# Reading substitutions in a nanobody against a bacterial toxin-antitoxin protein

The target is the cytotoxic translational repressor of a bacterial toxin-antitoxin stability system, or possibly one domain of it.

Target sequence: MNYEIVLKKKVLKNLRKLPLWVQKKVALLLKDLKEKGPEQPKWQNYSKLSQTKYHCHLGTSWVACWHHQQNRLTIEVYYVGSREKAPY

Starting nanobody (VHH): EVQLLESGGGEVQPGGSLRLSCAASGFTYSTIHSSWYRQAPGKQREWVSTINEDGSTDYAESVKGRFTISRDNAKNTLYLQMSSLRAEDTAVYYCARLVYRRKGSGYLGETVWGQGTLVTVKP

The predicted pose of the binder on its target:
Amino acid sequence: MNYEIVLKKKVLKNLRKLPLWVQKKVALLLKDLKEKGPEQPKWQNYSKLSQTKYHCHLGTSWVACWHHQQNRLTIEVYYVGSREKAPY
Amino acid sequence: EVQLLESGGGEVQPGGSLRLSCAASGFTYSTIHSSWYRQAPGKQREWVSTINEDGSTDYAESVKGRFTISRDNAKNTLYLQMSSLRAEDTAVYYCARLVYRRKGSGYLGETVWGQGTLVTVKP
């Protein structure tokens, strides 16, 4: 089953500024989200932040956060950036 | 739709060289970066190298000094020059692009993958 991955505008802008090694992890995460859905237990420090919000780490100092409503095939990535500024 | 097609794989002796190519075709999406990955039999797909929009590059430690990523923007083609090949480099090599396009007030993002090209380094 394939999900559609939506990036918020500010996420796209931030993505371009990240170190390349972080950007490569994002590329792999988007593949996994598309193919496997919102639950990503094999990713570093994965956890659910709420019923519909999820996160994982992209190394020590970087995180990704995404939103998925039950029974929808759309996942919205709403944050990719430093752990210190993460919205949780 | 962006389509990626790898070529240039084949059999080579240890210490040999190959140059892989990855041609892109189809409708133009915006590209954040282009990468090479590889997958050996029975193993997970691993990252090899990335070239960013600004031309900066990075490499997996296992290939530094032996592999060089490059691109030709006029031909919309990504390359991987492989030298000093070893048996452990045997894998199917995939190119990938992290791309996006507008959808409403946001963007659809995805990683587009090619079908792969086999590189075999003979014992």
């Amino acid at each position: 089953m394939n999900y559609e991955i939506v990036l918020k505008k500010k996420v796209l802008k931030n993505l371009r500024k990240l170190p390349l090694w972080v950007q490569k992890k994002v590329a792999l995460l988007l593949k996994d989200l598309k193919e496997k859905g919102p639950e990503q237990p094999k990713w570093q420090n994965y956890s659910k932040l709420s019923q519909t919000k999820y996160h994982c780490h992209l190394g020590t100092s970087w995180v990704a956060c995404w939103h998925h409503q039950q029974n929808r095939l759309t996942i919205e990535v709403y944050y990719v950036g430093s752990r210190e500024k993460a919205p949780y | 739709e962006v389509q990626l097609l790898e070529s240039g794989g084949g059999e080579v002796q240890p210490g040999g060289s190959l140059r892989l190519s990855c041609a892109a075709s189809g409708f133009t999406y915006s590209t954040i970066h282009s990468s090479w990955y590889r997958q050996a039999p029975g193993k997970q797909r691993e990252w090899v190298s990335t070239i960013n929009e600004d031309g900066s590059t990075d490499y997996a430690e296992s290939v530094k000094g032996r592999f060089t990523i490059s691109r030709d923007n006029a031909k919309n083609t990504l390359y991987l020059q492989m030298s000093s090949l070893r048996a452990e480099d045997t894998a199917v090599y995939y190119c990938a692009r992290l791309v996006y396009r507008r959808k409403g007030s946001g963007y659809l993002g995805e990683t587009v993958w090619g079908q792969g090209t086999l590189v075999t380094v003979k014992p």

Numbering is sequential along each chain. The site combines a target strand, Glu4 to Leu7, with a helical surface where leucines lie among lysines and Arg16. In the binder's CDR3, Tyr107 and Gly109 pair with that strand through backbone hydrogen bonds. CDR1 meets target Leu12 and Gln23, CDR2 gathers around target Leu20, and framework residues Tyr37, Trp47 and Trp113 cover target Lys24, Leu28 and Lys31.

All structures are computed, and each substitution's effect is inferred from a score of the predicted interface, not measured. Every variant is built on, and compared with, the best design so far, called the incumbent.

## 1. G109Y

Binder Gly109 has no side chain and makes a backbone hydrogen bond with target Ile5. Tyrosine here is predicted to be deleterious. The variant cannot be placed reliably on the target, perhaps because the ring is too large for the space beside the strand.

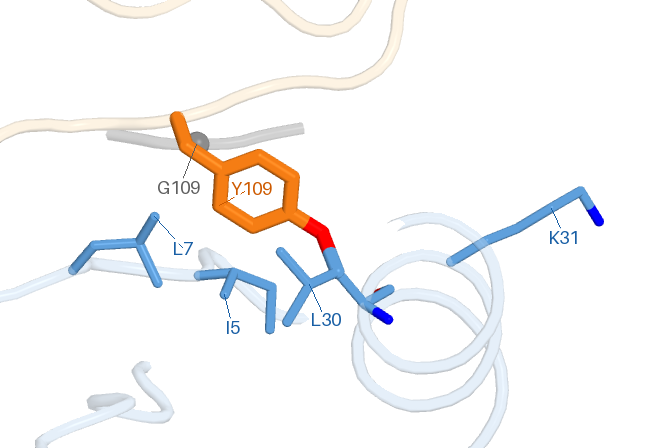
G109Y near target Ile5, Leu7, Leu30 and Lys31, with old side chains gray, new ones orange and target residues blue. Dashes in these pictures mark polar contacts in a single prediction; the text counts only contacts that most of the models share.

## 2. S56Y/E110Y

Binder Ser56 grazes target Leu20, while Glu110 forms a salt bridge with target Lys34. The pair is predicted to be neutral and is not kept. The tyrosines only brush target Leu20 and Leu30, and binder Ile32 gains contact with target Leu15. The salt bridge may therefore be dispensable.

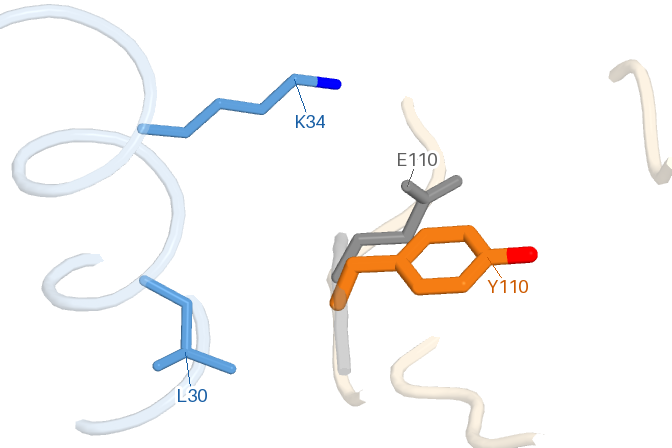
E110Y with target Leu30 and Lys34.

## 3. D58T/Y107F

Binder Asp58 rests against target Leu20. Tyr107 pairs with the backbone of target Leu7 and covers target Lys9 and Leu12. The modelled interface deteriorates. With no dependable pose, the loss of the carboxylate cannot be separated from that of the tyrosine hydroxyl.

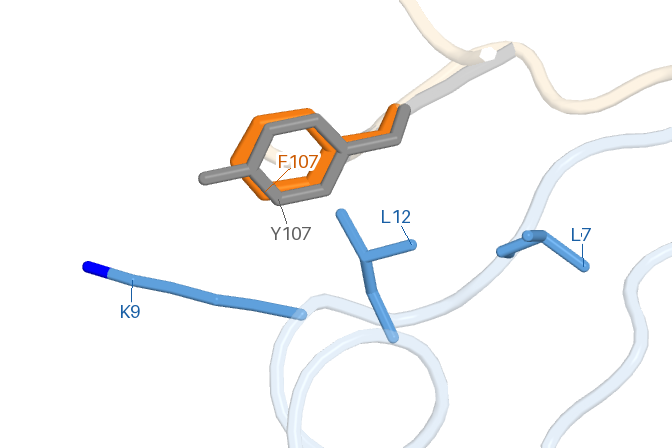
Y107F with target Leu7, Lys9 and Leu12.

## 4. I32S/T50D/K103H

Binder Ile32 and Thr50 touch target Leu12 and Leu20, respectively, and Lys103 forms a salt bridge with target Glu4. This variant is inferior by the score, and its placement is uncertain. More polar groups beside leucines and a weakened charge pair are both plausible costs.

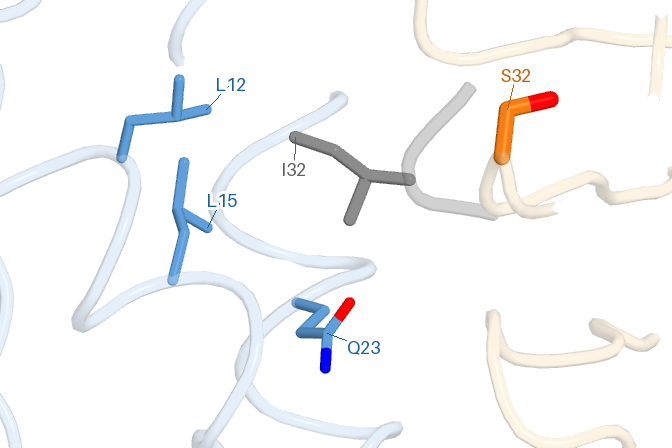
I32S laid onto the incumbent's pose, with target Leu12, Leu15 and Gln23.

## 5. Y100N/T111Y

Binder Tyr100 lies against target Leu12 and Arg16, hydrogen-bonding to the latter. Thr111 hydrogen-bonds to the backbone of target Ala27. The combination is predicted to be deleterious and gives no trustworthy pose. It may remove a useful ring at one position while crowding the other.

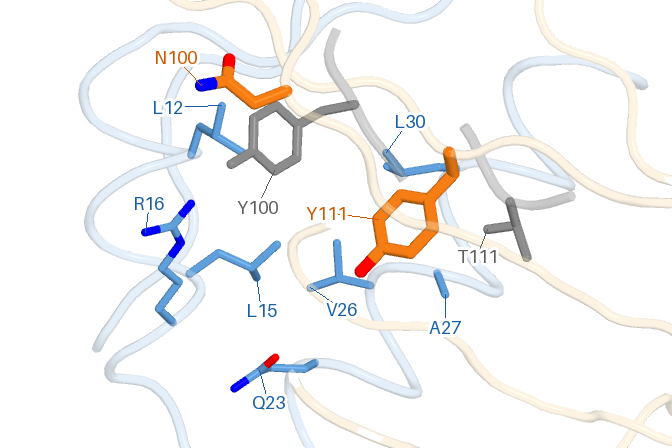
Y100N/T111Y with target Leu12, Arg16, Ala27 and Leu30.

## 6. Y100Q

Binder Tyr100, the partner of target Leu12 and Arg16, now changes alone. The modelled interface deteriorates, leaving the new contacts uncertain. Glutamine can still form hydrogen bonds, so the missing feature is probably the ring's broad packing surface.

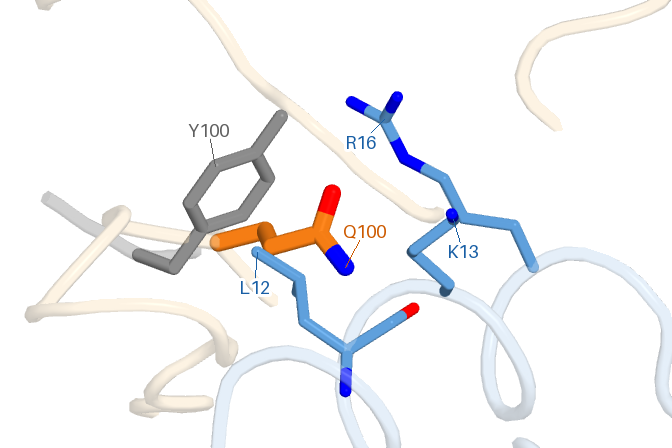
Y100Q laid onto the incumbent's pose, with target Leu12, Lys13 and Arg16.

## 7. T50Y/L98V/L108M

Binder Thr50, Leu98 and Leu108 contact target Leu20, Leu15 and Glu4, respectively. The variant is inferior by the score. No reliable complex emerges, and although tyrosine might crowd position 50, any of the three substitutions could be responsible.

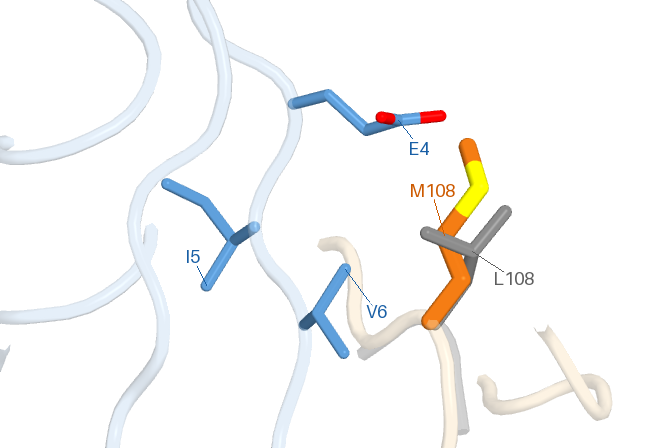
L108M with target Glu4, Ile5 and Val6.

## 8. G109V

Binder Gly109 holds target Ile5 through its backbone. With valine, the modelled interface improves greatly, and this variant becomes the incumbent. Val109 keeps the hydrogen bond and adds packing against target Leu7 and Leu30. Binder Lys103 loses its packing against target Glu4 but retains the salt bridge. A compact hydrophobic side chain probably fills space that glycine leaves empty and tyrosine overfills. Valine's branched shape also generally suits strands.

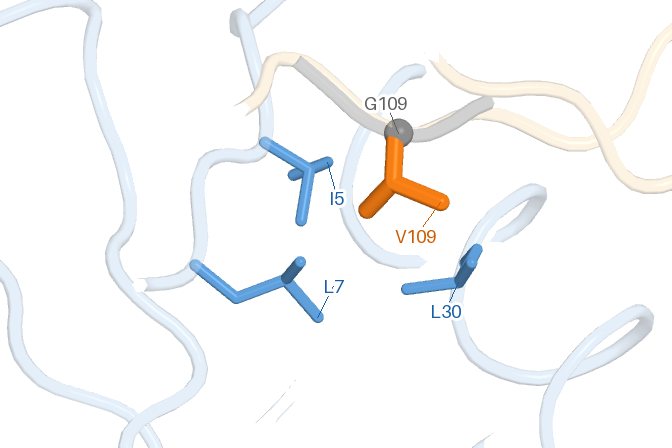
G109V with target Ile5, Leu7 and Leu30.

## 9. D58I/K103H/Y107V

Binder Asp58 now skims target Leu20, Lys103 pairs with target Glu4, and Tyr107 covers target Lys9 and Leu12. The set is predicted to be deleterious. Ile58 reaches target Leu20 and Trp21, His103 meets target Val6, and Val107 keeps its backbone bond while touching target Leu7 and Leu12. These contacts apparently fail to compensate for what is removed, including a salt bridge and an aromatic ring.

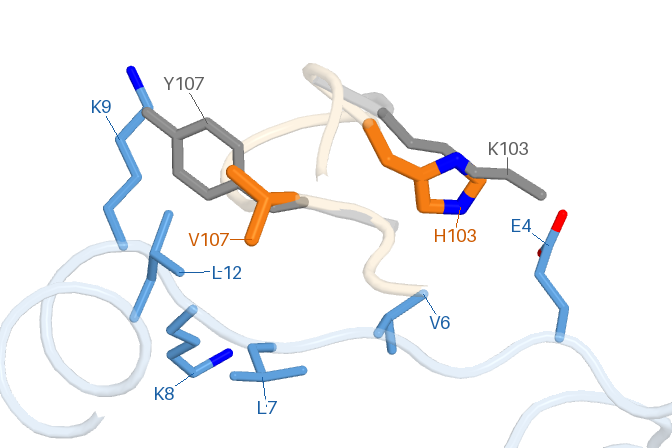
K103H/Y107V with target Glu4, Val6, Leu7, Lys9 and Leu12.

## 10. N52R/V109L/T111K

Binder Asn52 touches target Leu20, Val109 sits against target Leu7 and Leu30, and Thr111 hydrogen-bonds to target Ala27. The modelled interface deteriorates sharply, with no credible pose. Leucine may fit poorly, or the added positive charges may be unwelcome beside the basic helical surface.

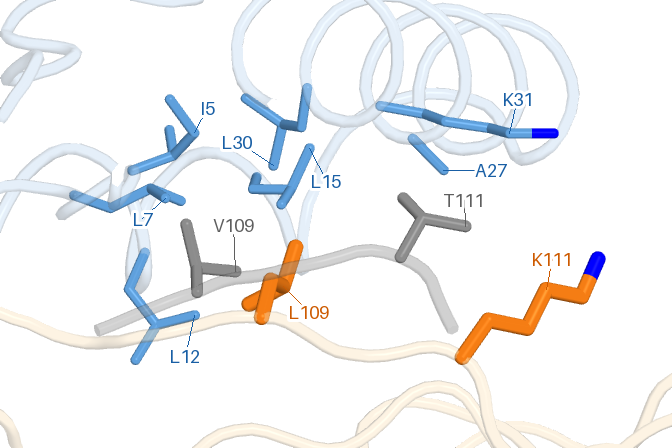
V109L/T111K with target Ile5, Leu7, Ala27, Leu30 and Lys31.

## 11. L98Y

Binder Leu98 makes only glancing contact with target Leu15 and Leu30. Tyrosine is far inferior by the score, and the binder's position becomes uncertain. Light contact need not mean spare room: a long, rigid ring probably does not fit here.

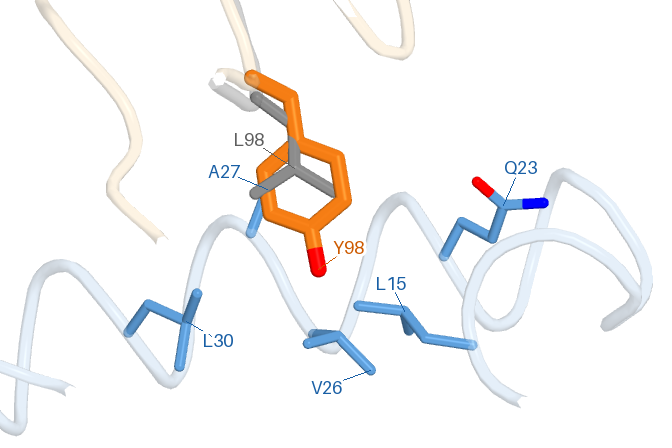
L98Y with target Leu15, Gln23, Val26, Ala27 and Leu30.

## 12. H33A/E110K

Binder His33 leans on target Gln23, and Glu110 pairs with target Lys34. The combination is predicted to be beneficial, and both substitutions join the incumbent. Ala33 and Lys110 only graze target Gln23 and Leu30, but binder Ile32 and Asp58 gain packing against target Leu15 and Leu20. Trimming histidine may let neighboring residues settle closer, although neither substitution is tested alone.

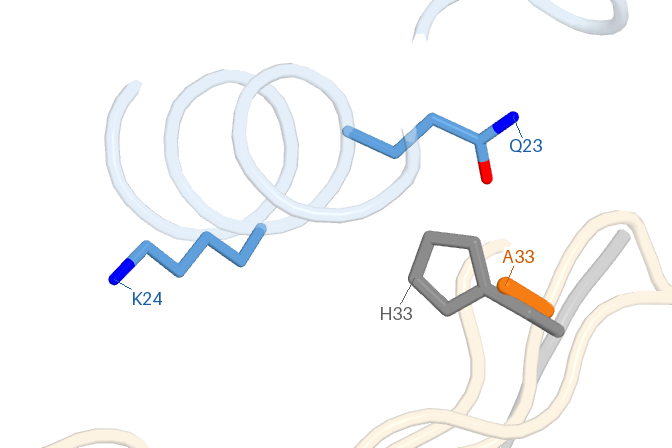
H33A with target Gln23 and Lys24.

## 13. I32Y/L98E/V109L

Binder Ile32 contacts target Leu15 and Arg16, Leu98 brushes the helical surface, and Val109 nestles among target Ile5, Leu7 and Leu30. The variant is far inferior by the score and lacks a dependable pose. Extra bulk, or a charge among leucines, could explain this.

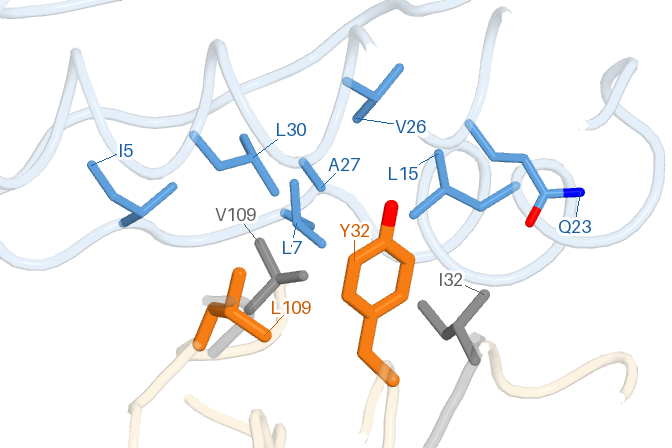
I32Y/V109L with target Ile5, Leu7, Leu15 and Leu30.

## 14. I32V/Y100H/Y107N

Binder Ile32 meets target Leu15 and Arg16, while Tyr100 and Tyr107 both lie against target Leu12. The modelled interface deteriorates markedly. The new contacts cannot be trusted, but shrinking all three side chains probably strips hydrophobic cover from this helix.

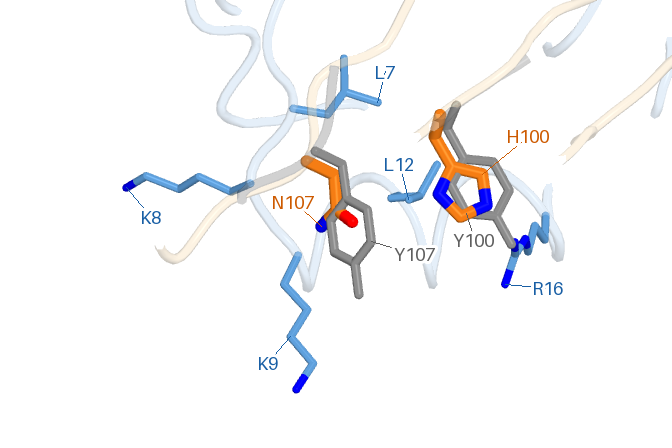
Y100H/Y107N with target Leu7, Lys9, Leu12 and Arg16.

## 15. I32S/T111E

Binder Ile32 rests on target Leu15 and Arg16, and Thr111 hydrogen-bonds to the backbone of target Ala27. The pair is predicted to be strongly deleterious, and no clear pose results. Serine offers little hydrophobic surface, and charged glutamate cannot replace threonine as a hydrogen-bond donor; either loss may matter.

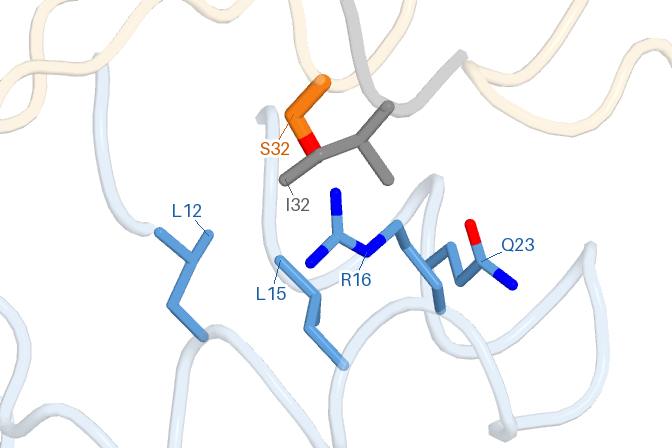
I32S with target Leu12, Leu15, Arg16 and Gln23.

## 16. D58S

Binder Asp58 sits against target Leu20. Serine is far inferior by the score, with no reliable placement. This single substitution shows that the position matters, though one contact with a leucine does not explain so large an effect.

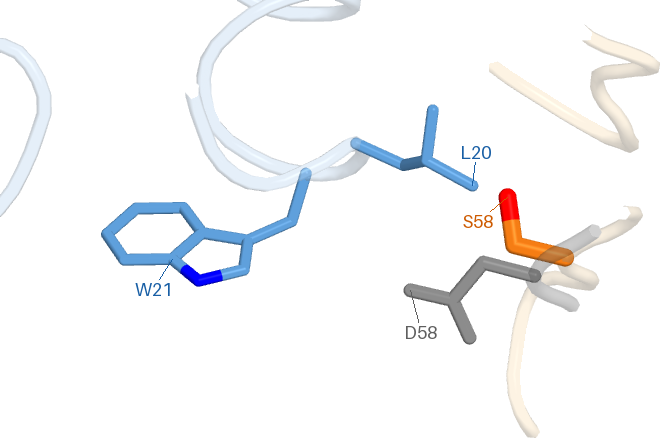
D58S with target Leu20 and Trp21.

## 17. V109T

Binder Val109 packs among target Ile5, Leu7 and Leu30. With the similarly shaped threonine, the modelled interface deteriorates greatly. Thr109 keeps the backbone bond and touches both target leucines, but no longer packs against target Ile5. Exchanging a methyl for a hydroxyl probably buries a polar group without a partner, suggesting that this pocket needs hydrophobicity as well as fit.

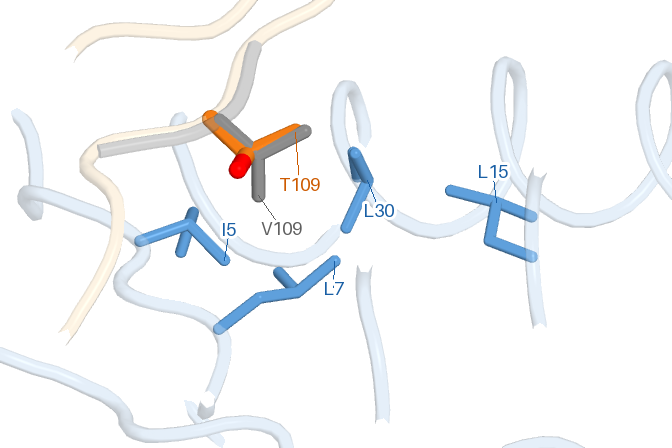
V109T with target Ile5, Leu7, Leu15 and Leu30.

## 18. L98V/Y100W/G106S

Binder Leu98 skims target Leu15, Gln23 and Leu30, Tyr100 covers target Leu12, and Gly106 scarcely reaches target Leu7. The variant is superior by the score and becomes the incumbent. Val98 packs against target Ala27, Trp100 stays on target Leu12, and Ser106 hydrogen-bonds to target Lys8. Binder Lys103 also regains packing against target Glu4. Each substitution could contribute.

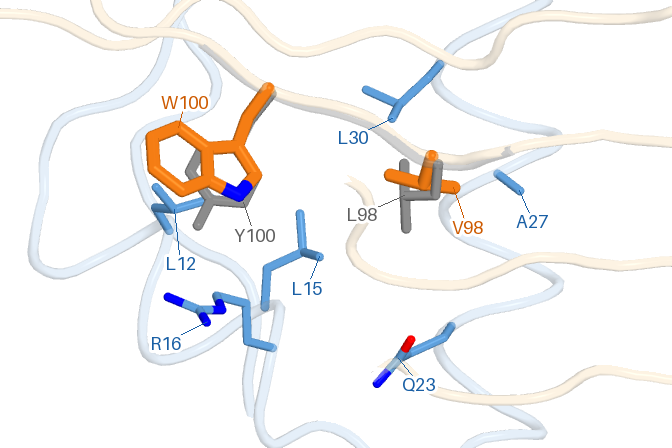
L98V/Y100W with target Leu12, Leu15, Arg16 and Ala27.

## 19. W100Y

Binder Trp100, lying on target Leu12, reverts to tyrosine while Val98 and Ser106 remain. The reversion is predicted to be deleterious, so tryptophan stays. Tyr100 still touches target Leu12, as binder Ile32 now does, and adds a hydrogen bond to target Arg16. The larger ring appears to be worth more than that bond, consistent with the result for glutamine.

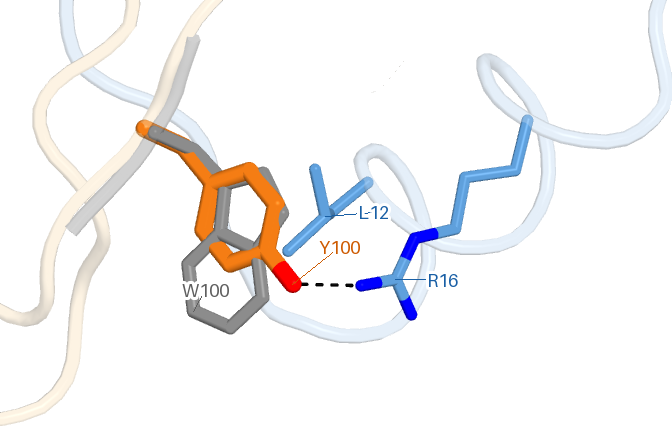
W100Y with target Leu12 and Arg16.

## What this target wants from a binder

The best design is variant 18, which carries H33A/L98V/Y100W/G106S/G109V/E110K. It is far superior to the start by the score, and its interface is confidently predicted.

Final sequence: EVQLLESGGGEVQPGGSLRLSCAASGFTYSTIASSWYRQAPGKQREWVSTINEDGSTDYAESVKGRFTISRDNAKNTLYLQMSSLRAEDTAVYYCARVVWRRKGSSYLVKTVWGQGTLVTVKP

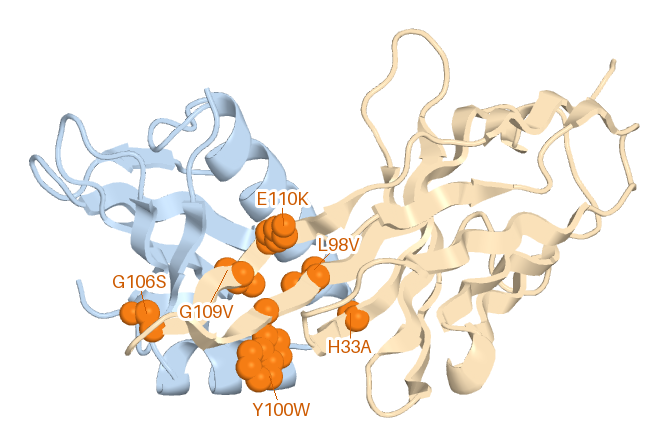
The final complex, with the target pale blue, the binder pale orange and side chains that differ from the start as orange spheres.

The predictions favor a CDR3 whose backbone pairs with the target strand at binder positions 107 and 109. Position 109 needs a compact hydrophobic side chain: valine outranks glycine, tyrosine and threonine. Position 100 prefers a broad aromatic ring against target Leu12, with tryptophan the best tried. Binder Asp58 is also worth retaining, for unclear reasons.

Evidence from combined substitutions is less direct. In the binder, it supports hydrophobic Ile32, aromatic Tyr107, positive Lys103 opposite target Glu4, and Thr111 hydrogen-bonded to target Ala27. Binder Ala33, Val98, Ser106 and Lys110 belong to favored sets without earning individual credit, and the salt bridge to target Lys34 appears optional.

The predictions disfavor bulky rings at binder positions 98 and 109, a polar group at 109, and smaller polar replacements for the residues covering target Leu12 and Leu15.